# Designing a Binder for a BolA/IbaG Family Protein

Our target is a BolA/IbaG family iron-sulfur metabolism protein from Gammaproteobacteria. Every structure here is computed, and every change in binding is a prediction model's judgement of the modelled interface, not a laboratory measurement.

Target sequence: MQDTIAKRLREAIAVEHLEVNMDGDRCALLVVSDAFEGLNAVKRQQLVYQHIGEFISSGEIHAVSINALTGAQWRAK

Starting binder, our first incumbent: MKKIKNLKKMEKKVLEVLERAKERLIEKGIYGNDMLEMLEALEKALEEAGLSSEESDEIALFFFEIAGEEPDGVIDAYDLAIKEVLQ

The predicted pose of the binder on its target:
Amino acid sequence: MQDTIAKRLREAIAVEHLEVNMDGDRCALLVVSDAFEGLNAVKRQQLVYQHIGEFISSGEIHAVSINALTGAQWRAK
Amino acid sequence: MKKIKNLKKMEKKVLEVLERAKERLIEKGIYGNDMLEMLEALEKALEEAGLSSEESDEIALFFFEIAGEEPDGVIDAYDLAIKEVLQ
């Protein structure tokens, strides 16, 4: 499941860095992309969810935590 | 400005936003786990509240922290967030 989610996100978003961590049916995502530049917190969530919504609908994922950062935000850590 | 004073002022707005977003989902008949509808409801409620972008992001990030915790669906996510504000 982790590899499938990662593949979907890399195909849809130009990611600089991506972490997908599954704990049972919970999914924690760290998505680093300049596609988030200019987007507020809600817009960033929408951008990611639109590509993984089917996994939630199918029941493969029940809870998702998304941390969406620009490259600059990631490198400033 | 102290966090406690800002939280009290923000508390009323946070509740207003969360309640309005929940109302939008109920009006549309969205009771399942449609996260895009959940996010749209929140976005519209934030726009209606007339908040700064910083205030809007603070509320959104608070909500996302709660919504990532195992709600029984999008309505439950808002109910849990409202409960958390009232504590």

## D57L

Tagged D57L, the binder now binds the target far less readily, by prediction. The incumbent stays. Position 57 is in the binder's third helix, where Asp57 hydrogen-bonds through its side chain to the backbone of the target's Ala41 and rests against that residue. The model finds no dependable placement for Leu57, so we have no new contacts to read. A likely reason is that leucine's side chain cannot form a hydrogen bond.

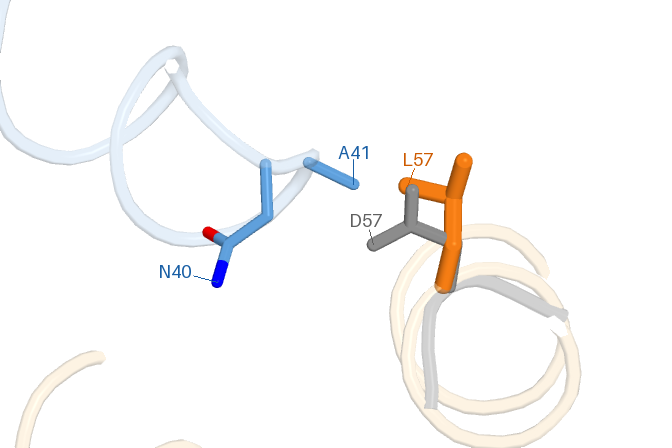
D57L near the target's Asn40 and Ala41, with the old side chain in gray, the new one in orange, the target's residues in blue, and the variant laid onto the earlier design's pose. The close-ups each come from a single predicted structure, whose polar contacts are dashed; the text counts only contacts that most of the models share.

## M35F

M35F binding outlook: likely neutral, with the prediction about level with the incumbent, which we keep. Met35 is in the binder's second helix and packs against the target's Tyr49. Phe35 keeps that contact and adds Ile56 of the target. An aromatic ring plausibly suits these neighbors, but here the extra contact brings no predicted gain.

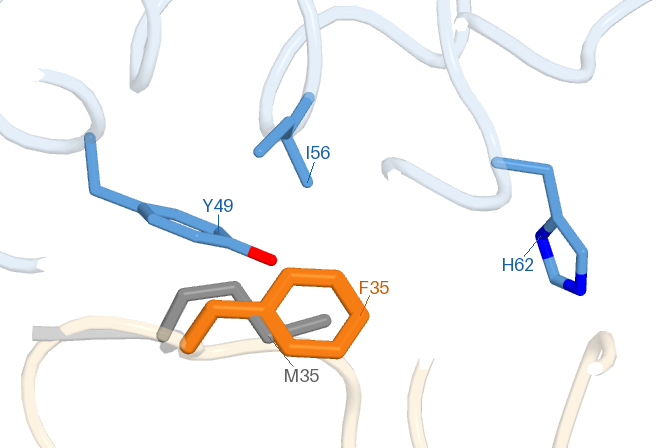
M35F beside the target's Tyr49, Ile56 and His62.

## L36Q, L42A and F64G

For the candidate carrying L36Q, L42A and F64G, binding to the target probably deteriorates, and by a large margin. The incumbent stands. In it, Leu36 covers the target's Tyr49 and Gln50, Leu42 meets Val42, and Phe64, on the third helix, spans Ala41, Val42 and Gln45. The variant has no reliable modelled pose. All three mutations remove greasy surface, which probably weakens the packing, but we cannot divide the blame among them.

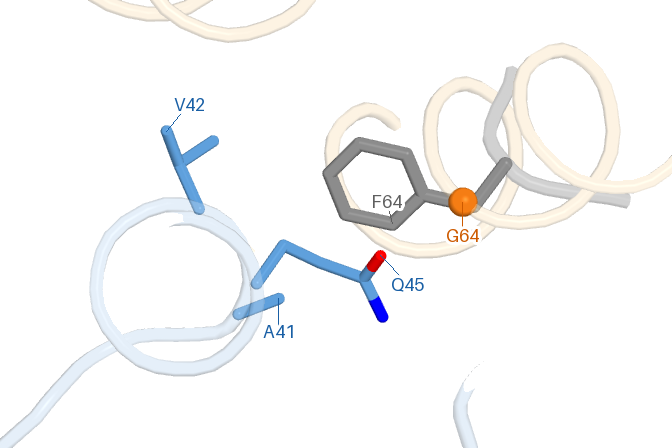
F64G near the target's Ala41, Val42 and Gln45, with the variant laid onto the earlier design's pose.

## E40F, D57N and F64M

E40F, D57N and F64M together yield a binder that, compared to the incumbent, is predicted to grip the target far less firmly. We carry none of them forward. Glu40 only grazes the target's Gln46, while Asp57 holds the Ala41 backbone and Phe64 packs on Ala41, Val42 and Gln45. The new contacts can't be trusted. Asparagine is still polar but has lost aspartate's charge, which may matter, though this trio doesn't isolate it.

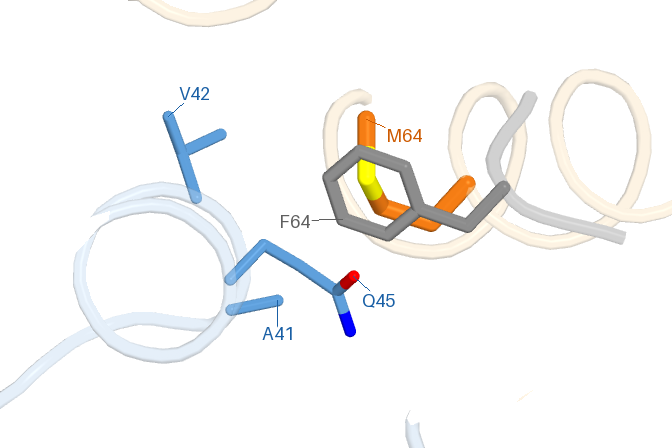
F64M near the target's Ala41, Val42 and Gln45.

## L36S, E43K and E70W

Mutant: L36S, E43K and E70W; predicted classification: strongly affinity-reducing. The incumbent remains. Before the change, Leu36 packs on the target's Tyr49 and Gln50. The binder's Glu43 forms a salt bridge with the target's Lys43 and a hydrogen bond with Gln46, and Glu70, in a loop, pairs with Arg26. No confident arrangement replaces these. Two acids that face basic target residues are gone, so lost charge pairing is a reasonable suspect, with each mutation's share unknown.

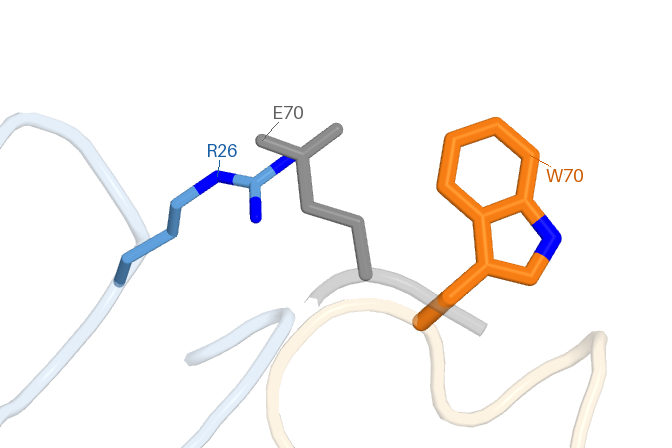
E70W beside the target's Arg26.

## L42F, E43K and L46Y

Taken together, L42F, E43K and L46Y may well bind the target far less tightly than the incumbent, which we retain. All three positions are on the second helix. Leu42 packs on the target's Val42, Leu46 just brushes it, and the binder's Glu43 pairs with the target's Lys43. The modelled pose is again too uncertain to interpret. One plausible problem is that E43K sets a positive charge near another positive charge, but the two larger aromatics arrive with it.

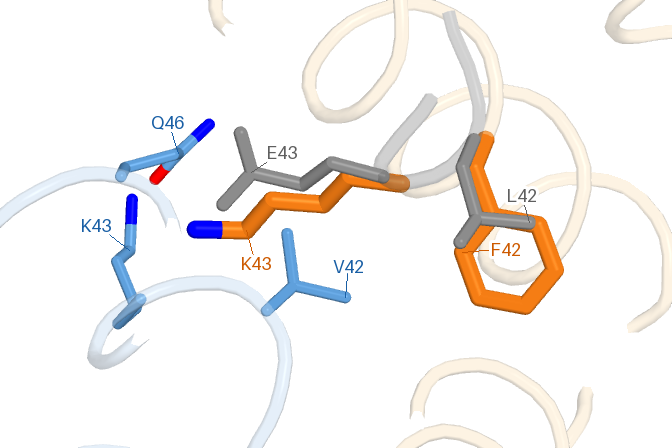
E43K and L42F near the target's Val42, Lys43 and Gln46, with the variant laid onto the earlier design's pose.

## L42F, D57N and F64L

Tagged L42F, D57N and F64L, the binder now binds the target less readily, a plain predicted loss. The incumbent holds its place. These positions normally cover the target's Val42, grip the Ala41 backbone, and pack across Ala41, Val42 and Gln45. The variant's own contacts are unresolved. Swapping phenylalanine for leucine gives up an aromatic ring, which may thin the packing, but the other two mutations could be just as responsible.

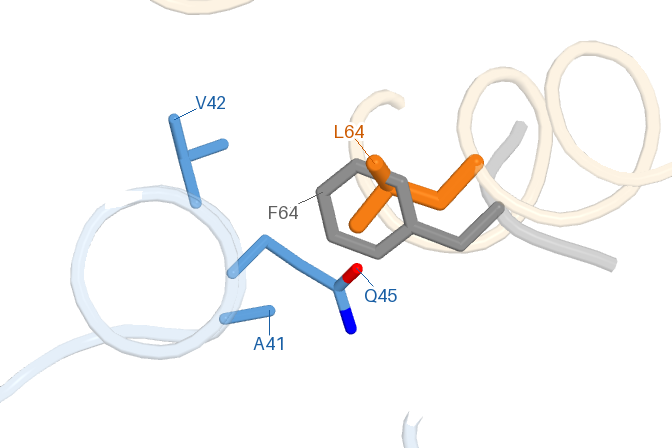
F64L near the target's Ala41, Val42 and Gln45.

## E69D, P71Y and D72E

E69D, P71Y and D72E binding outlook: likely positive. This candidate is predicted to be better and becomes the incumbent. All three residues are in the loop after the third helix, and none has a steady target contact beforehand. Now Tyr71 packs on the target's Ala63, and its backbone hydrogen-bonds to Arg26 and His62. Glu72 forms a salt bridge with Arg26, and its backbone bonds to His62. Asp69 still has no steady contact. Elsewhere, the binder's Asn33 gains hydrogen bonds to His62. Opposite charges at Glu72 and Arg26 probably help, though the three mutations are tested only as a set.

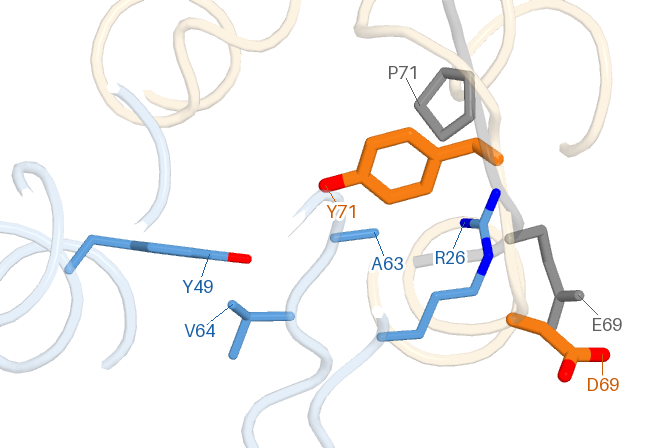
P71Y and E69D near the target's Arg26, Tyr49, Ala63 and Val64.

## L39I, E40L and L46I

For the L39I, E40L and L46I variant, binding to the target probably deteriorates severely. We return to the incumbent. Leu39 is the substantial contact here, packing on the target's Gln45, Gln46 and Tyr49, while Glu40 and Leu46 make only marginal contact. The model offers no firm pose for the replacements. Isoleucine matches leucine in size but not in shape, so it may fit less well. Which mutation does the damage stays open.

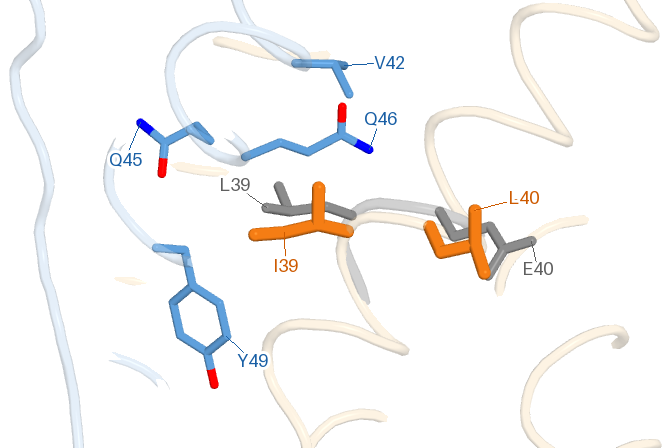
L39I and E40L near the target's Val42, Gln45, Gln46 and Tyr49.

## L36F

L36F yields a binder that, compared to the incumbent, is predicted to grip the target more firmly, so it takes over as the incumbent. Position 36 is on the second helix, and both Leu36 and Phe36 pack on the target's Tyr49. The binder's Asn33 also gains packing against His62. The likely benefit is a larger, aromatic surface next to an aromatic target residue.

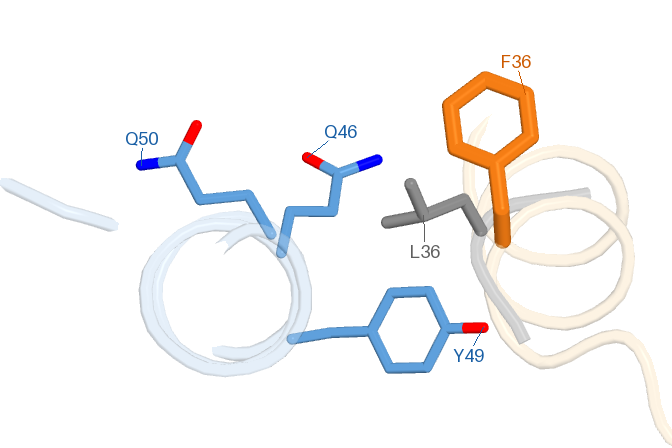
L36F near the target's Gln46, Tyr49 and Gln50.

## E72T

Mutant: E72T; predicted classification: strongly affinity-reducing. The incumbent keeps Glu72. That loop residue forms a salt bridge with the target's Arg26, and its backbone hydrogen-bonds to His62. Thr72 has no steady target contact, and the binder's Asn33 loses its hydrogen bonds and packing at His62 as well. Threonine is polar but uncharged, so it cannot replace the salt bridge, which probably explains much of the loss.

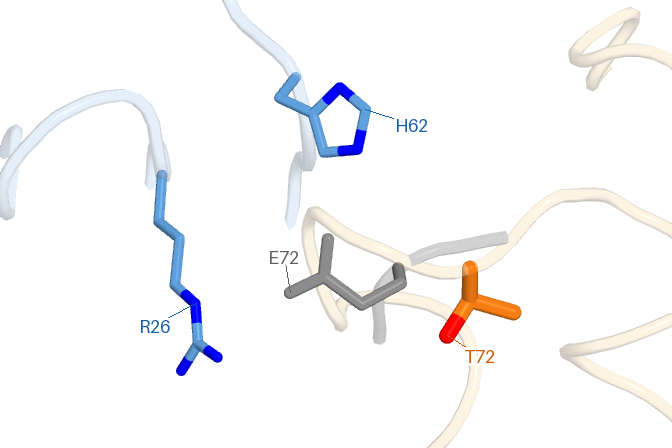
E72T near the target's Arg26 and His62.

## L61I

Taken alone, the L61I variant may well bind the target less tightly than the incumbent, a plain loss, so Leu61 stays. This third-helix position packs on the target's Ala41 with either side chain. Elsewhere, Asn33 loses a hydrogen bond to His62 and Glu70 loses a backbone bond to Arg26, while Phe36 gains contact with Gln50. Isoleucine's different shape may disturb the fit, even though the direct contact survives.

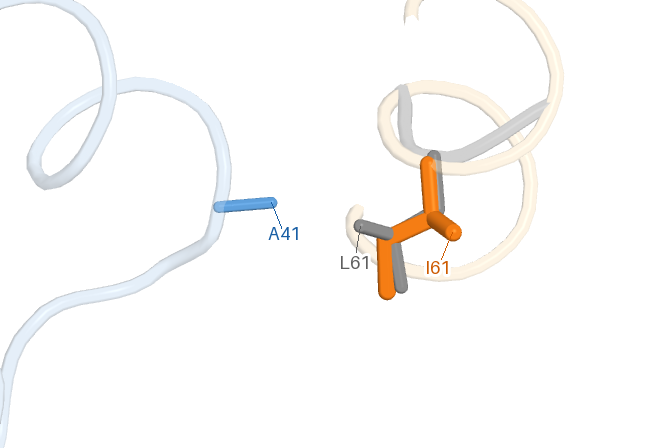
L61I beside the target's Ala41.

## M35F, on the new incumbent

Tagged M35F, the binder now binds the target more readily, by prediction, and this version becomes the incumbent. We have seen this mutation before, but the surroundings now include the changed loop and Phe36. Met35 already packs on the target's Tyr49, Val64 and Ile66, and Phe35 keeps all three while adding Ile56. Tyr71 also gains a side-chain hydrogen bond to the backbone of Val64, and its backbone bond to His62 disappears. The ring probably adds useful apolar contact, and its value seems to depend on context.

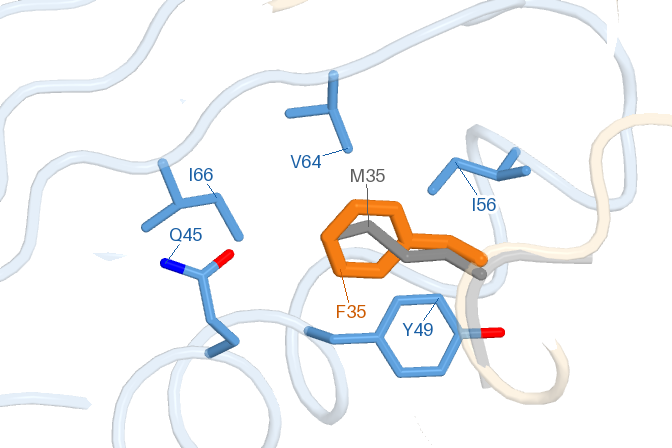
M35F near the target's Gln45, Tyr49, Ile56, Val64 and Ile66.

## M10F

M10F binding outlook: likely neutral. The prediction is about the same, and the incumbent keeps Met10. This residue is on the first helix and has no steady target contact before or after the mutation. With nothing at the interface to alter directly, a flat result is unsurprising.

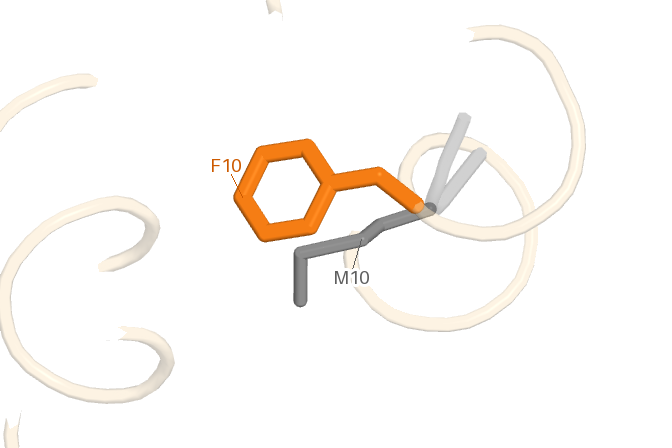
M10F, with no target residue close enough to be drawn.

## F35R

For the F35R variant, binding to the target probably deteriorates by a large margin. The incumbent keeps Phe35. Arg35 still packs on the target's Tyr49 and Ile56, and its side chain gains a hydrogen bond to the backbone of His62, but contact with Val64 and Ile66 is lost. Nearby, Phe36 shifts from Tyr49 to Gln46, and Asn33 lets go of His62's backbone. A charged side chain is probably a poor match for this largely apolar patch, and one new hydrogen bond doesn't make up for it.

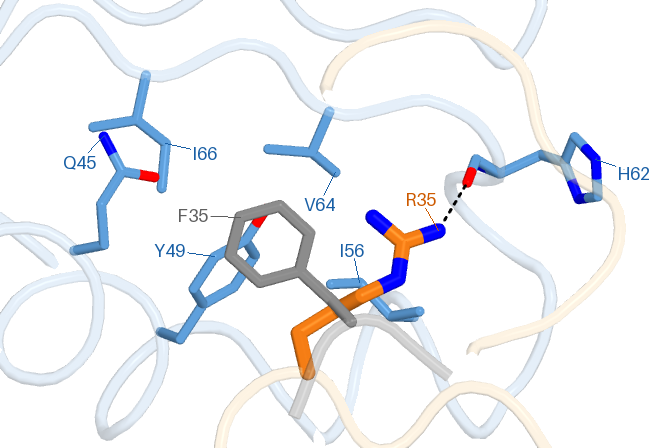
F35R near the target's Gln45, Tyr49, Ile56, His62, Val64 and Ile66.

## E72M

E72M yields a binder that, compared to the incumbent, is predicted to grip the target far less firmly. Glu72 stays in the incumbent. Met72 has neither the salt bridge to the target's Arg26 nor any other steady contact. Tyr71 picks up packing on His62, but Asn33 loses contacts there and Phe35 loses Ile66. Methionine carries no charge to pair with arginine, the probable root of the problem.

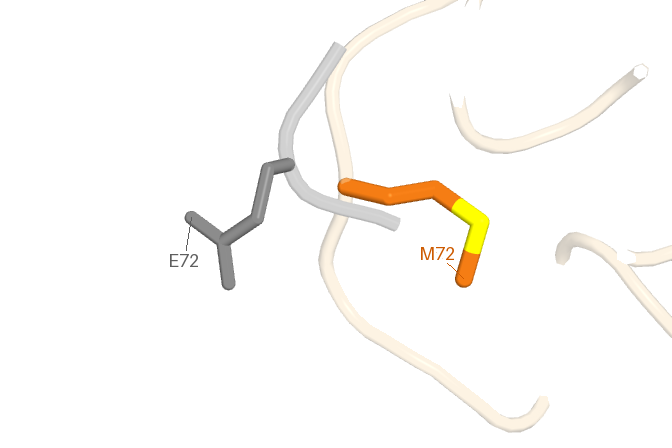
E72M, with the old binder laid onto the new pose and no target residue close enough to be drawn.

## L61E

Mutant: L61E; predicted classification: strongly affinity-reducing. We keep the incumbent's Leu61. Its packing on the target's Ala41 shrinks to a marginal touch once glutamate is there. A charged side chain is likely a poor partner for alanine's small, apolar surface.

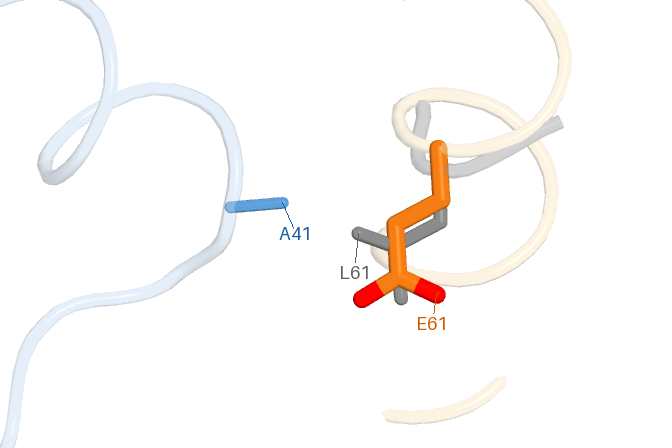
L61E beside the target's Ala41.

## V14I

Taken alone, the V14I variant may well bind the target more tightly than the incumbent, so it becomes the new incumbent. Position 14 is on the first helix, and neither Val14 nor Ile14 steadily contacts the target. The only listed change is a loss, as Asp69 no longer packs on Ala63. The contacts therefore don't explain this predicted gain.

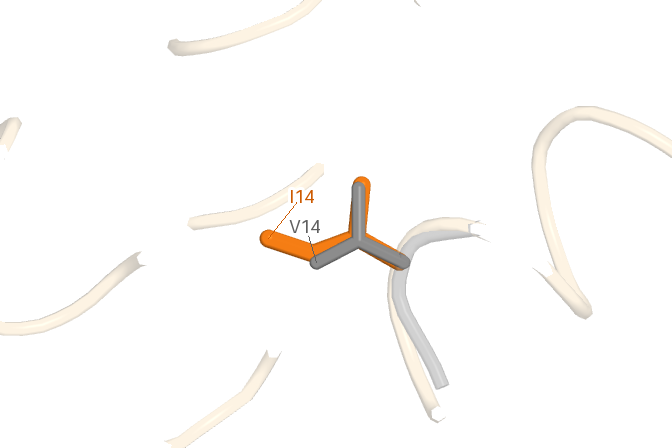
V14I, with no target residue close enough to be drawn.

## Y71D

Tagged Y71D, the binder now binds the target far less readily, by prediction, and the incumbent keeps Tyr71. That loop tyrosine packs on the target's Ala63, and its side chain hydrogen-bonds to the backbone of Val64. Asp71 instead forms a salt bridge with Arg26 and contacts His62. Meanwhile Asn33 loses contacts at His62, and Phe35 loses Val64. Aspartate is smaller and has no ring, so the new charge pair probably can't replace the tyrosine's packing.

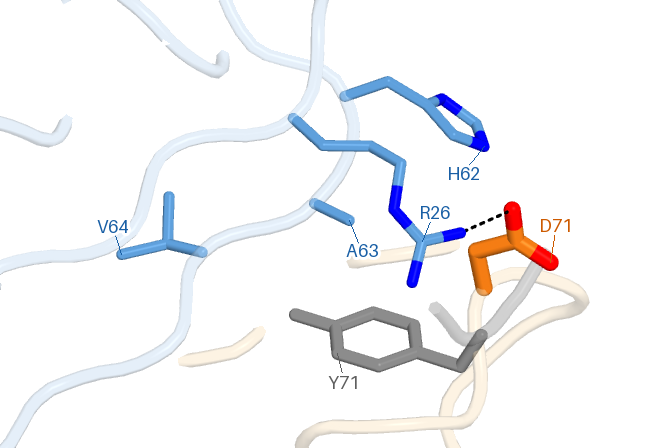
Y71D near the target's Arg26, His62, Ala63 and Val64.

## The final design

The overall best is the incumbent carrying E69D, P71Y, D72E, L36F, M35F and V14I. It is predicted to bind far better than the starting design, and its modelled interface is confident.

Final binder: MKKIKNLKKMEKKILEVLERAKERLIEKGIYGNDFFEMLEALEKALEEAGLSSEESDEIALFFFEIAGDEYEGVIDAYDLAIKEVLQ

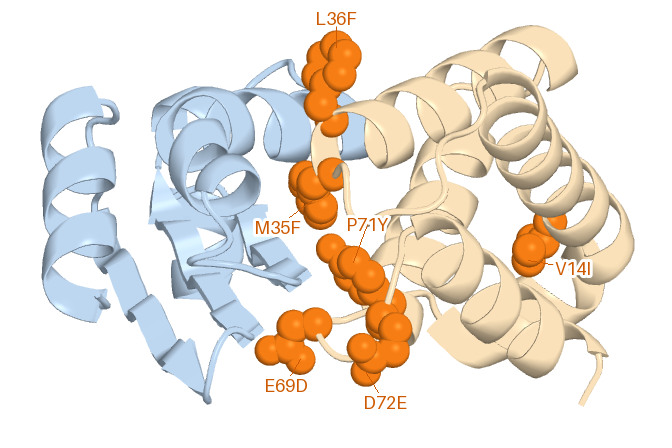
The whole final complex, with the target in pale blue, the binder in pale orange, and the side chains that differ from the start as orange spheres.

## What this target wants from a binder

The predictions favor apolar bulk on the second helix. Phenylalanine does well at 35 and 36, facing the target's Tyr49 and, from 35, Ile56, Val64 and Ile66. Arginine at 35 is strongly disfavored, and phenylalanine there pays off only in the later background. Leucines at 39 and 42 remain the safe choice, although their replacements are tested only in groups.

On the third helix, the predictions favor leucine at 61, against the target's Ala41. Isoleucine is worse and glutamate far worse. Aspartate at 57 suits the Ala41 backbone and leucine does not, while asparagine is never tested alone. Phenylalanine at 64 is worth keeping, with the same caution about grouped mutations.

Charge matters at the edges. Glutamate at 72 answers the target's Arg26, and both uncharged substitutes are predicted to fail badly. Glutamate at 43 complements the target's Lys43, so lysine there looks unwise, though it is never isolated. In the same loop, tyrosine at 71 is strongly preferred to aspartate, even though aspartate finds a salt bridge of its own. Avoid, then, trading packing for charge in the apolar patch, or giving up charge where the target offers a basic partner.